The target is a DUF503 domain-containing protein from Bacillota.

Target sequence: MIVYAECEYFIPTAHSLKEKRAVLQRMLTRTKQKYNVSIAEIDHQNTWQRVRLGIVTIASSREAADRELTNALHYLASNPQWEELNIWRDYV

Starting binder sequence: SDPRFARILRVVRKAVKELVEAEDSDNVRKRKRNLAEILAGILEAYEGTGAGEDVAELRRLLAAVRAS

Here is the predicted structure of the unmutated complex.
Amino acid sequence: MIVYAECEYFIPTAHSLKEKRAVLQRMLTRTKQKYNVSIAEIDHQNTWQRVRLGIVTIASSREAADRELTNALHYLASNPQWEELNIWRDYV
Amino acid sequence: SDPRFARILRVVRKAVKELVEAEDSDNVRKRKRNLAEILAGILEAYEGTGAGEDVAELRRLLAAVRAS
Repeated sequence: MIVYAECEYFIPTAHSLKEKRAVLQRMLTRTKQKYNVSIAEIDHQNTWQRVRLGIVTIASSREAADRELTNALHYLASNPQWEELNIWRDYV
Repeated sequence: SDPRFARILRVVRKAVKELVEAEDSDNVRKRKRNLAEILAGILEAYEGTGAGEDVAELRRLLAAVRAS
């Protein structure tokens, strides 16, 4: 069972692409270490204060995949350096 | 093609590029194993329902991760 999500964040303290990249890469690395997910920035690559992430995972059941995705999303939302703008989920 | 698979393919394509280009470490090797499991599962799910070009790309991505 495949579960997919997109989420957007606002980084009020980023005043350059370098500052944005530092925040983003730290969170991407930590998330990939903690959870069995594939995650990447899919939009806003050239915008200092905006991030859109795509996240995919797979498990033997919908419940297990959804649990892993939900845990990863909660971890991402816990980052004090950015604010969650929206989350969108889909199942395949 | 299924637009949901197109979105997923975009994510895994970027993830493969990142990890194939990454310097070797215990963390990178763990992430490669996890990504290979995800790719293999997507391939299995795509069987019989996905476009042939998408399946071929997924196979190439999986091979690239395993070879890196």

All structures and binding outcomes here are computed estimates of how well the interface forms, and none has been tested by experiment.

The first step makes the edit K14R in helix 1 of the binder, and predicted affinity is essentially unchanged. Lys14 rests against target Ala40. Arginine keeps that contact, reaches target Ile42 and hydrogen-bonds to the backbone of target Glu41, without evident benefit. The starting design remains the parent, the design on which the next edit is made.

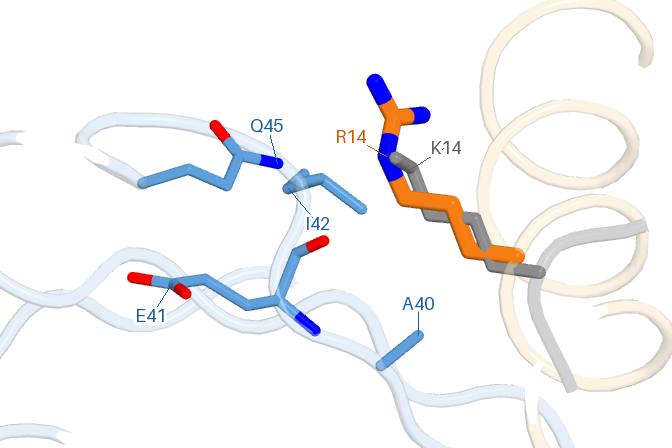
K14R is shown with the old side chain in gray, the new one in orange, and target Ala40, Glu41, Ile42 and Gln45 in blue. Here and below, any dashes link polar atoms that lie close in one sampled model; the description keeps to bonds found in a majority of the models.

With K30R in helix 2, predicted affinity rises. Lys30 has no stable partner, whereas arginine hydrogen-bonds to the backbone of target Lys32 and Gln33, and both touches and hydrogen-bonds to target Asn36. Its guanidinium group can donate several hydrogen bonds at once, which probably suits this polar patch. The edit is carried forward.

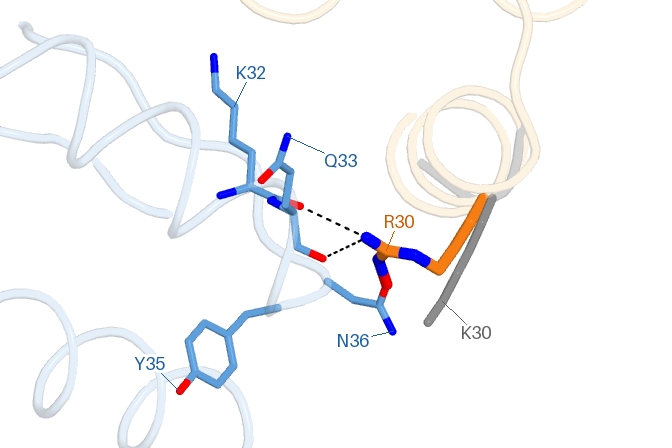
K30R near target Lys32, Gln33, Tyr35 and Asn36, with the old binder overlaid on the new pose.

One turn along helix 2, N34H raises predicted affinity sharply. Asn34 contacts only target Asn36. Histidine also lies against target Thr57 and Ile58, with hydrogen bonds to Thr57 and the Ile58 backbone. The ring appears to bridge the gap to this strand, outweighing the packing lost by binder Arg30 and Glu37. This variant becomes the parent.

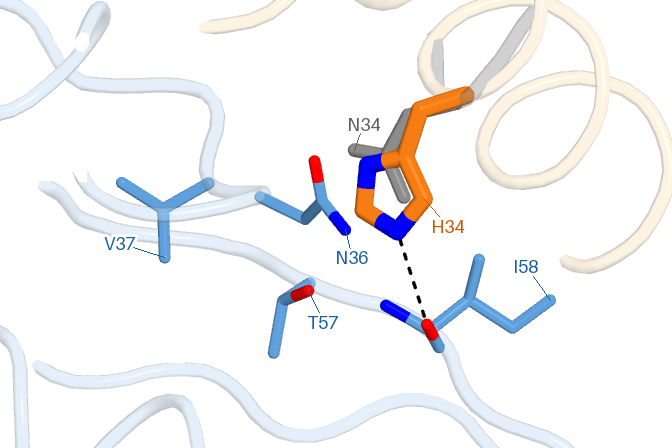
N34H beside target Asn36, Val37, Thr57 and Ile58.

The next step combines R7Y in helix 1 with I38A in helix 2, and is predicted to be severely damaging. In the parent, Arg7 lies against target Tyr4 and forms a salt bridge with target Glu6, while Ile38 covers target Val56, Thr57 and Ile58. The variant cannot be placed reliably on the target. Removing both a charge pair and hydrophobic bulk is a plausible cause, but the two effects cannot be separated. Neither edit is kept.

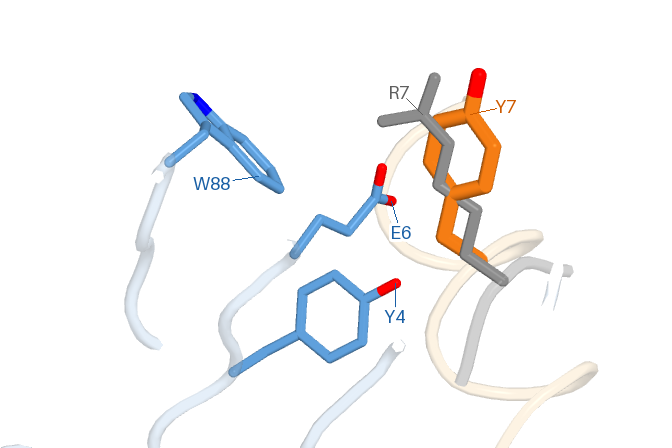
R7Y with target Tyr4, Glu6 and Trp88.

R10K in helix 1 is predicted to be tolerated. Arg10 hydrogen-bonds to the backbone of target Ile42, and lysine instead packs against that residue. The exchange seems about even, and the parent stands.

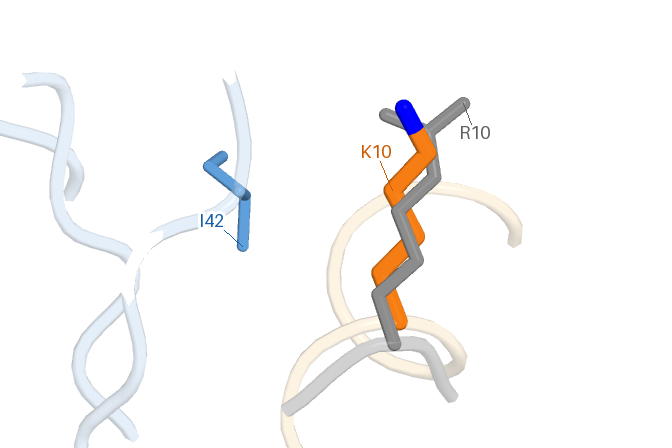
R10K next to target Ile42.

After L35Y in helix 2, predicted affinity falls steeply. Leu35 only grazes target Ser38, and tyrosine makes fuller contact. Meanwhile, binder Val11 trades target Ser38 for target Tyr4, binder Arg7 gains target Trp88, and binder Arg30 loses its hydrogen bond to target Gln33. The larger ring may disturb how the helices sit on the target. Leu35 stays.

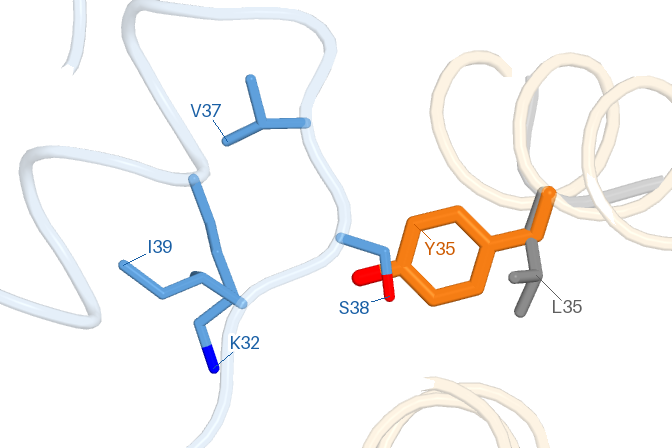
L35Y among target Lys32, Val37, Ser38 and Ile39.

R4L, near the start of helix 1, is predicted to be advantageous. Arg4 forms a salt bridge with target Asp90 and a hydrogen bond to the backbone of target Tyr91. Leucine gives up both, still touches Asp90 and adds target Tyr4, while binder Arg7 gains contact with target Trp88. Nonpolar packing near these aromatic residues seems to be worth more than the polar links. Leu4 joins the parent.

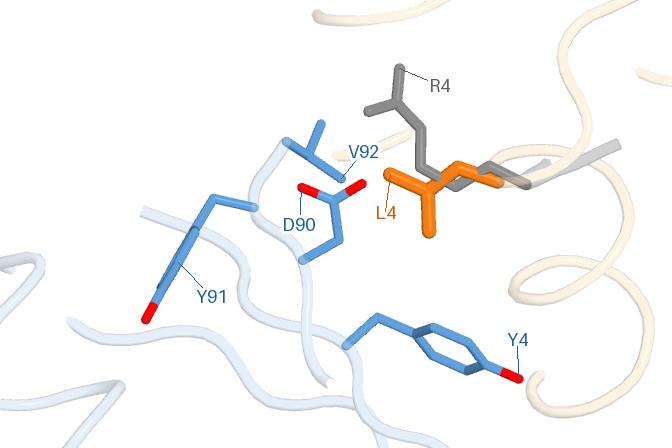
R4L with target Tyr4, Asp90, Tyr91 and Val92.

The helix 2 edit I38R lowers predicted affinity and is dropped. Ile38 sits on target Val56, Thr57 and Ile58. Arginine loses Thr57 but reaches target Val37 and hydrogen-bonds to target Asn36 and Ser38, as binder Arg30 loses its bonds to target Lys32 and Asn36. Placing a charge on a hydrophobic patch and unsettling Arg30 probably cost more than the added contacts return.

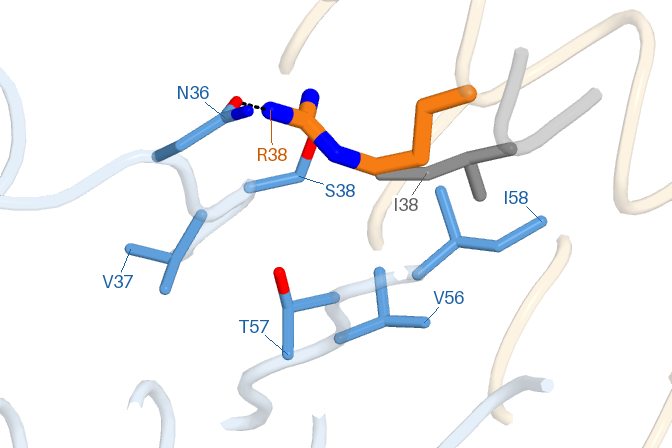
I38R facing target Asn36, Val37, Ser38, Val56, Thr57 and Ile58.

Together, S1Q at the binder's N terminus and A45K in helix 2 leave predicted affinity level. Neither serine nor glutamine at position 1 engages the target consistently. Lys45 leans on target Val92, which alanine hardly reaches, and binder Leu4 also picks up Val92. This extra packing at the end of the target chain seems to add little, and neither edit is retained.

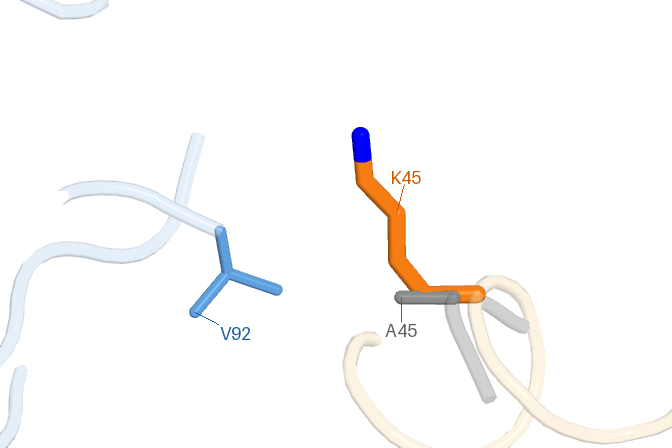
A45K beside target Val92.

N27T in helix 2 makes no appreciable difference to predicted affinity. Asn27 has only a glancing contact with target Gln33, and threonine has no lasting one, so there is probably little to lose. Binder Tyr46 also parts from target Val92. The parent is unchanged.

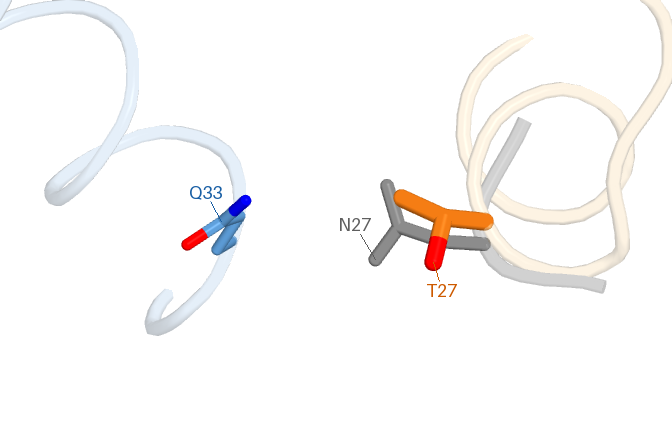
N27T near target Gln33.

Predicted affinity holds steady with I8M in helix 1. Ile8 contacts target Tyr4, and the longer methionine extends to target Val56 and Val92 as well. Binder Leu4 gains contact with Val92 as binder Tyr46 loses it, suggesting that packing is redistributed more than improved. Ile8 is kept.

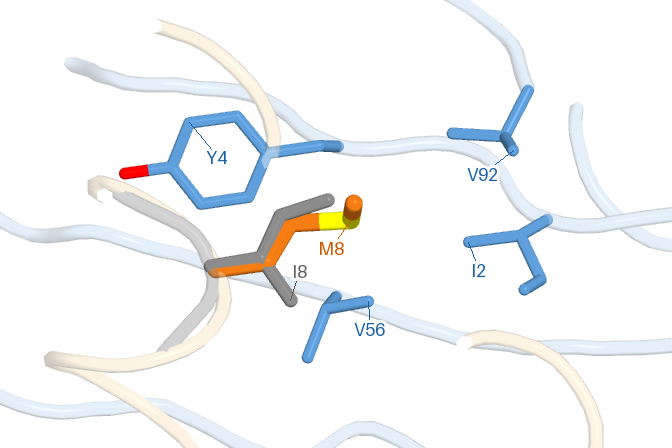
I8M among target Ile2, Tyr4, Val56 and Val92.

When R30T is made in helix 2, predicted affinity falls. Arg30 hydrogen-bonds to target Asn36 and the backbone of target Lys32, while threonine finds no regular partner. Since lysine also fails to engage here, the site appears to need both the reach and the hydrogen-bonding head of arginine. Arg30 remains.

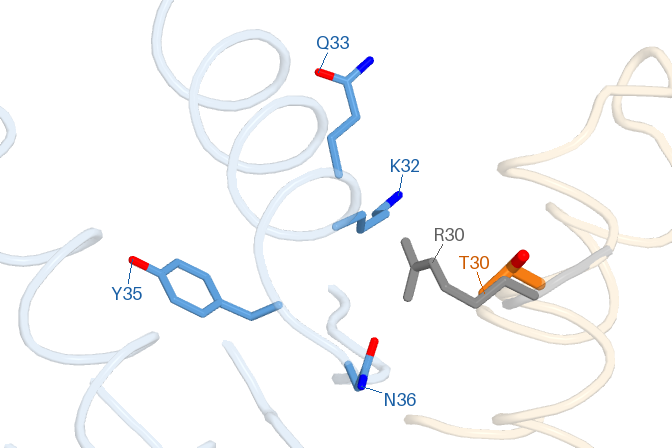
R30T with target Lys32, Gln33, Tyr35 and Asn36.

A15E in helix 1 is predicted to be neutral. Ala15 just brushes target Ser38, whereas glutamate presses against it and forms a salt bridge with target Lys32. Binder Glu18 loses its packing against that same lysine, so the two glutamates may be competing for one partner. The edit is not taken up.

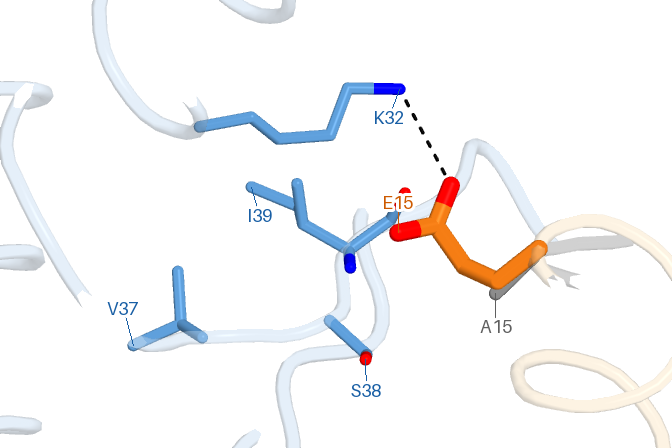
A15E beside target Lys32, Val37, Ser38 and Ile39.

Shortening a helix 1 side chain with K14A leaves predicted affinity about the same. Most of the lysine's contact with target Ala40 disappears. Alanine, lysine and arginine all fare similarly, which suggests that this position contributes little. The parent keeps Lys14.

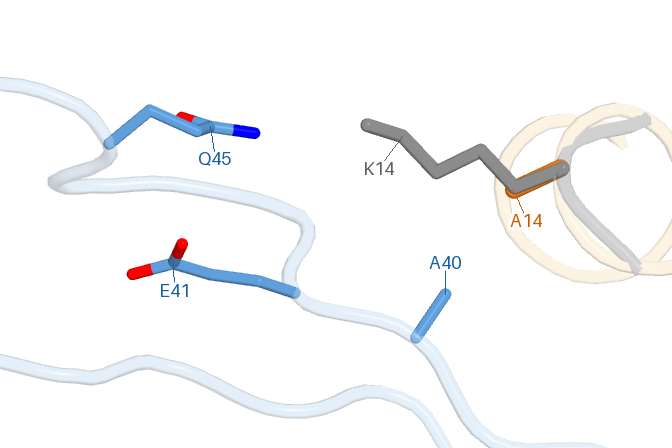
K14A near target Ala40, Glu41 and Gln45.

The next step pairs F5L in helix 1 with I42L in helix 2, and predicted affinity rises. Position 5 has no persistent target contact before or after. Binder Ile42 scarcely meets target Ile2, whereas leucine settles against both Ile2 and target Val92. A better fit from leucine's different branching is a plausible explanation, although an indirect effect of F5L cannot be excluded. Both edits pass into the parent.

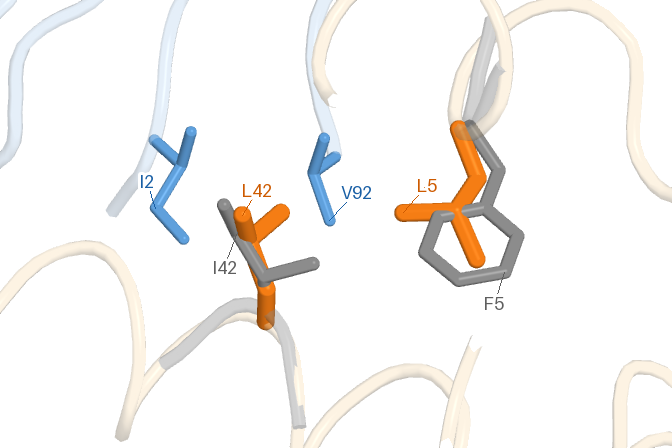
The I42L and F5L variant, with target Ile2 and Val92.

E37D in helix 2 is predicted to be tolerated. Glutamate and aspartate both make only marginal contact with target Ile58, so shortening the side chain while keeping its charge probably alters little. Glu37 is retained.

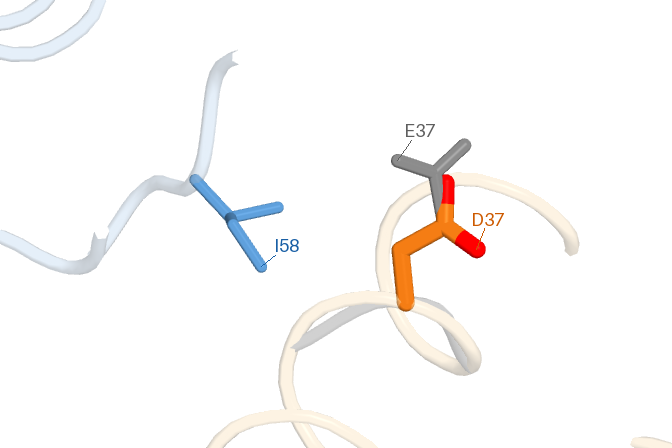
E37D next to target Ile58.

L42Y in helix 2 brings a large fall in predicted affinity. Tyrosine keeps leucine's contacts with target Ile2 and Val92 and adds target Val56, while binder Glu37 gains target Ile58. These contacts alone do not explain the loss. The ring may be too bulky, or its hydroxyl poorly accommodated among aliphatic side chains. Leu42 stays in the parent.

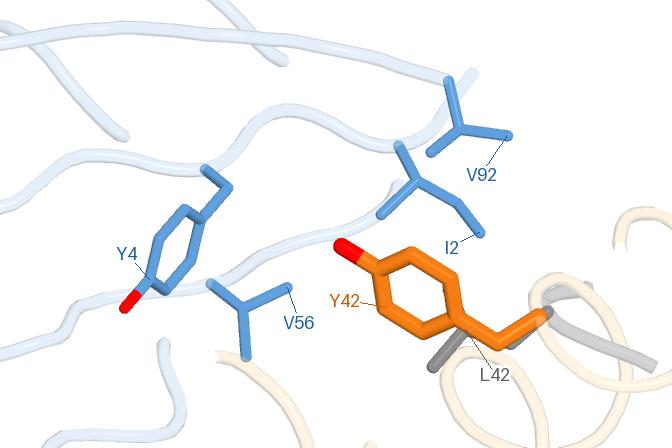
L42Y among target Ile2, Tyr4, Val56 and Val92.

I38F, also in helix 2, is predicted to be damaging. Phenylalanine covers target Val56, Thr57 and Ile58 as isoleucine does, and extends to target Ile2. Despite some added packing nearby, binder His34 loses its hydrogen bond to target Thr57, and binder Val11 leaves target Ser38. The ring probably displaces neighboring interactions, and the edit is discarded.

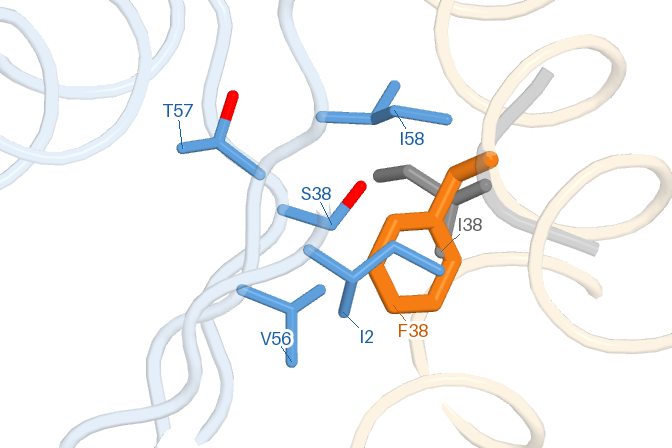
I38F facing target Ile2, Ser38, Val56, Thr57 and Ile58.

R10K, repeated on the current parent, again has little effect on predicted affinity. Here arginine and lysine both rest against target Ile42, a contact that either long side chain seems able to supply. Arg10 is kept.

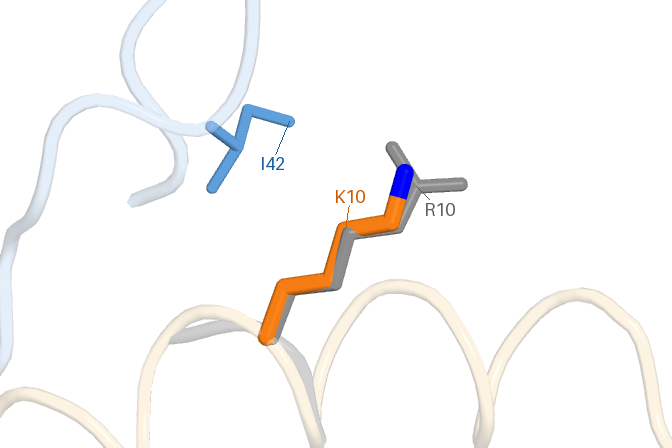
R10K alongside target Ile42.

The best design of the series carries R4L, F5L, K30R, N34H and I42L. Its interface is modelled with confidence, and its predicted affinity is far above that of the starting design.

Final binder sequence: SDPLLARILRVVRKAVKELVEAEDSDNVRRRKRHLAEILAGLLEAYEGTGAGEDVAELRRLLAAVRAS

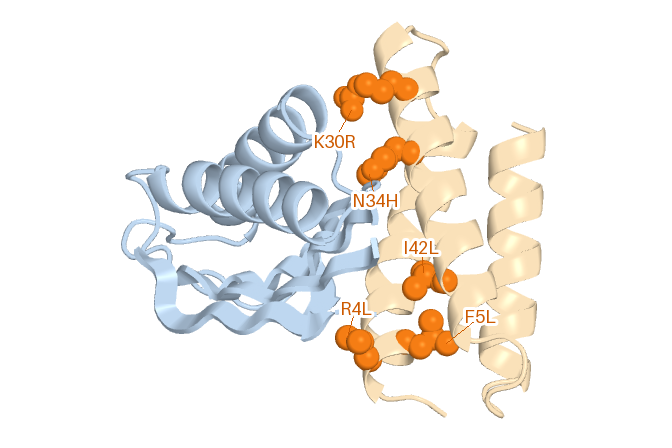
The whole final complex, with the target in pale blue, the binder in pale orange and the side chains that differ from the start as orange spheres.

The predictions favor a binder that lays medium-sized aliphatic side chains on the target's strands and places hydrogen-bonding groups beside them. On helix 2, His34 gives the largest gain, reaching target Thr57 and the Ile58 backbone, and Arg30 engages target Asn36 and the Lys32 backbone where lysine and threonine do not. Binder Ile38 suits the patch at target Val56 and Ile58, and binder Leu42, favored in combination with Leu5, fits against target Ile2 and Val92.

On helix 1, leucine is preferred to arginine at position 4, beside target Tyr4, and position 8 accepts isoleucine or methionine. Binder Arg7 and Glu18 pair with target Glu6 and Lys32, respectively, and binder Val11 sits on the strands, although no step isolates their contributions. Binder positions 1, 10, 14, 15, 27, 37 and 45 tolerate the substitutions tried.

The predictions disfavor tyrosine at binder positions 35 and 42, phenylalanine or arginine at 38, and the joint replacement of Arg7 and Ile38. A larger side chain that touches more of the target often brings no predicted gain, and is best avoided where it disturbs the hydrogen bonds of Arg30 or His34.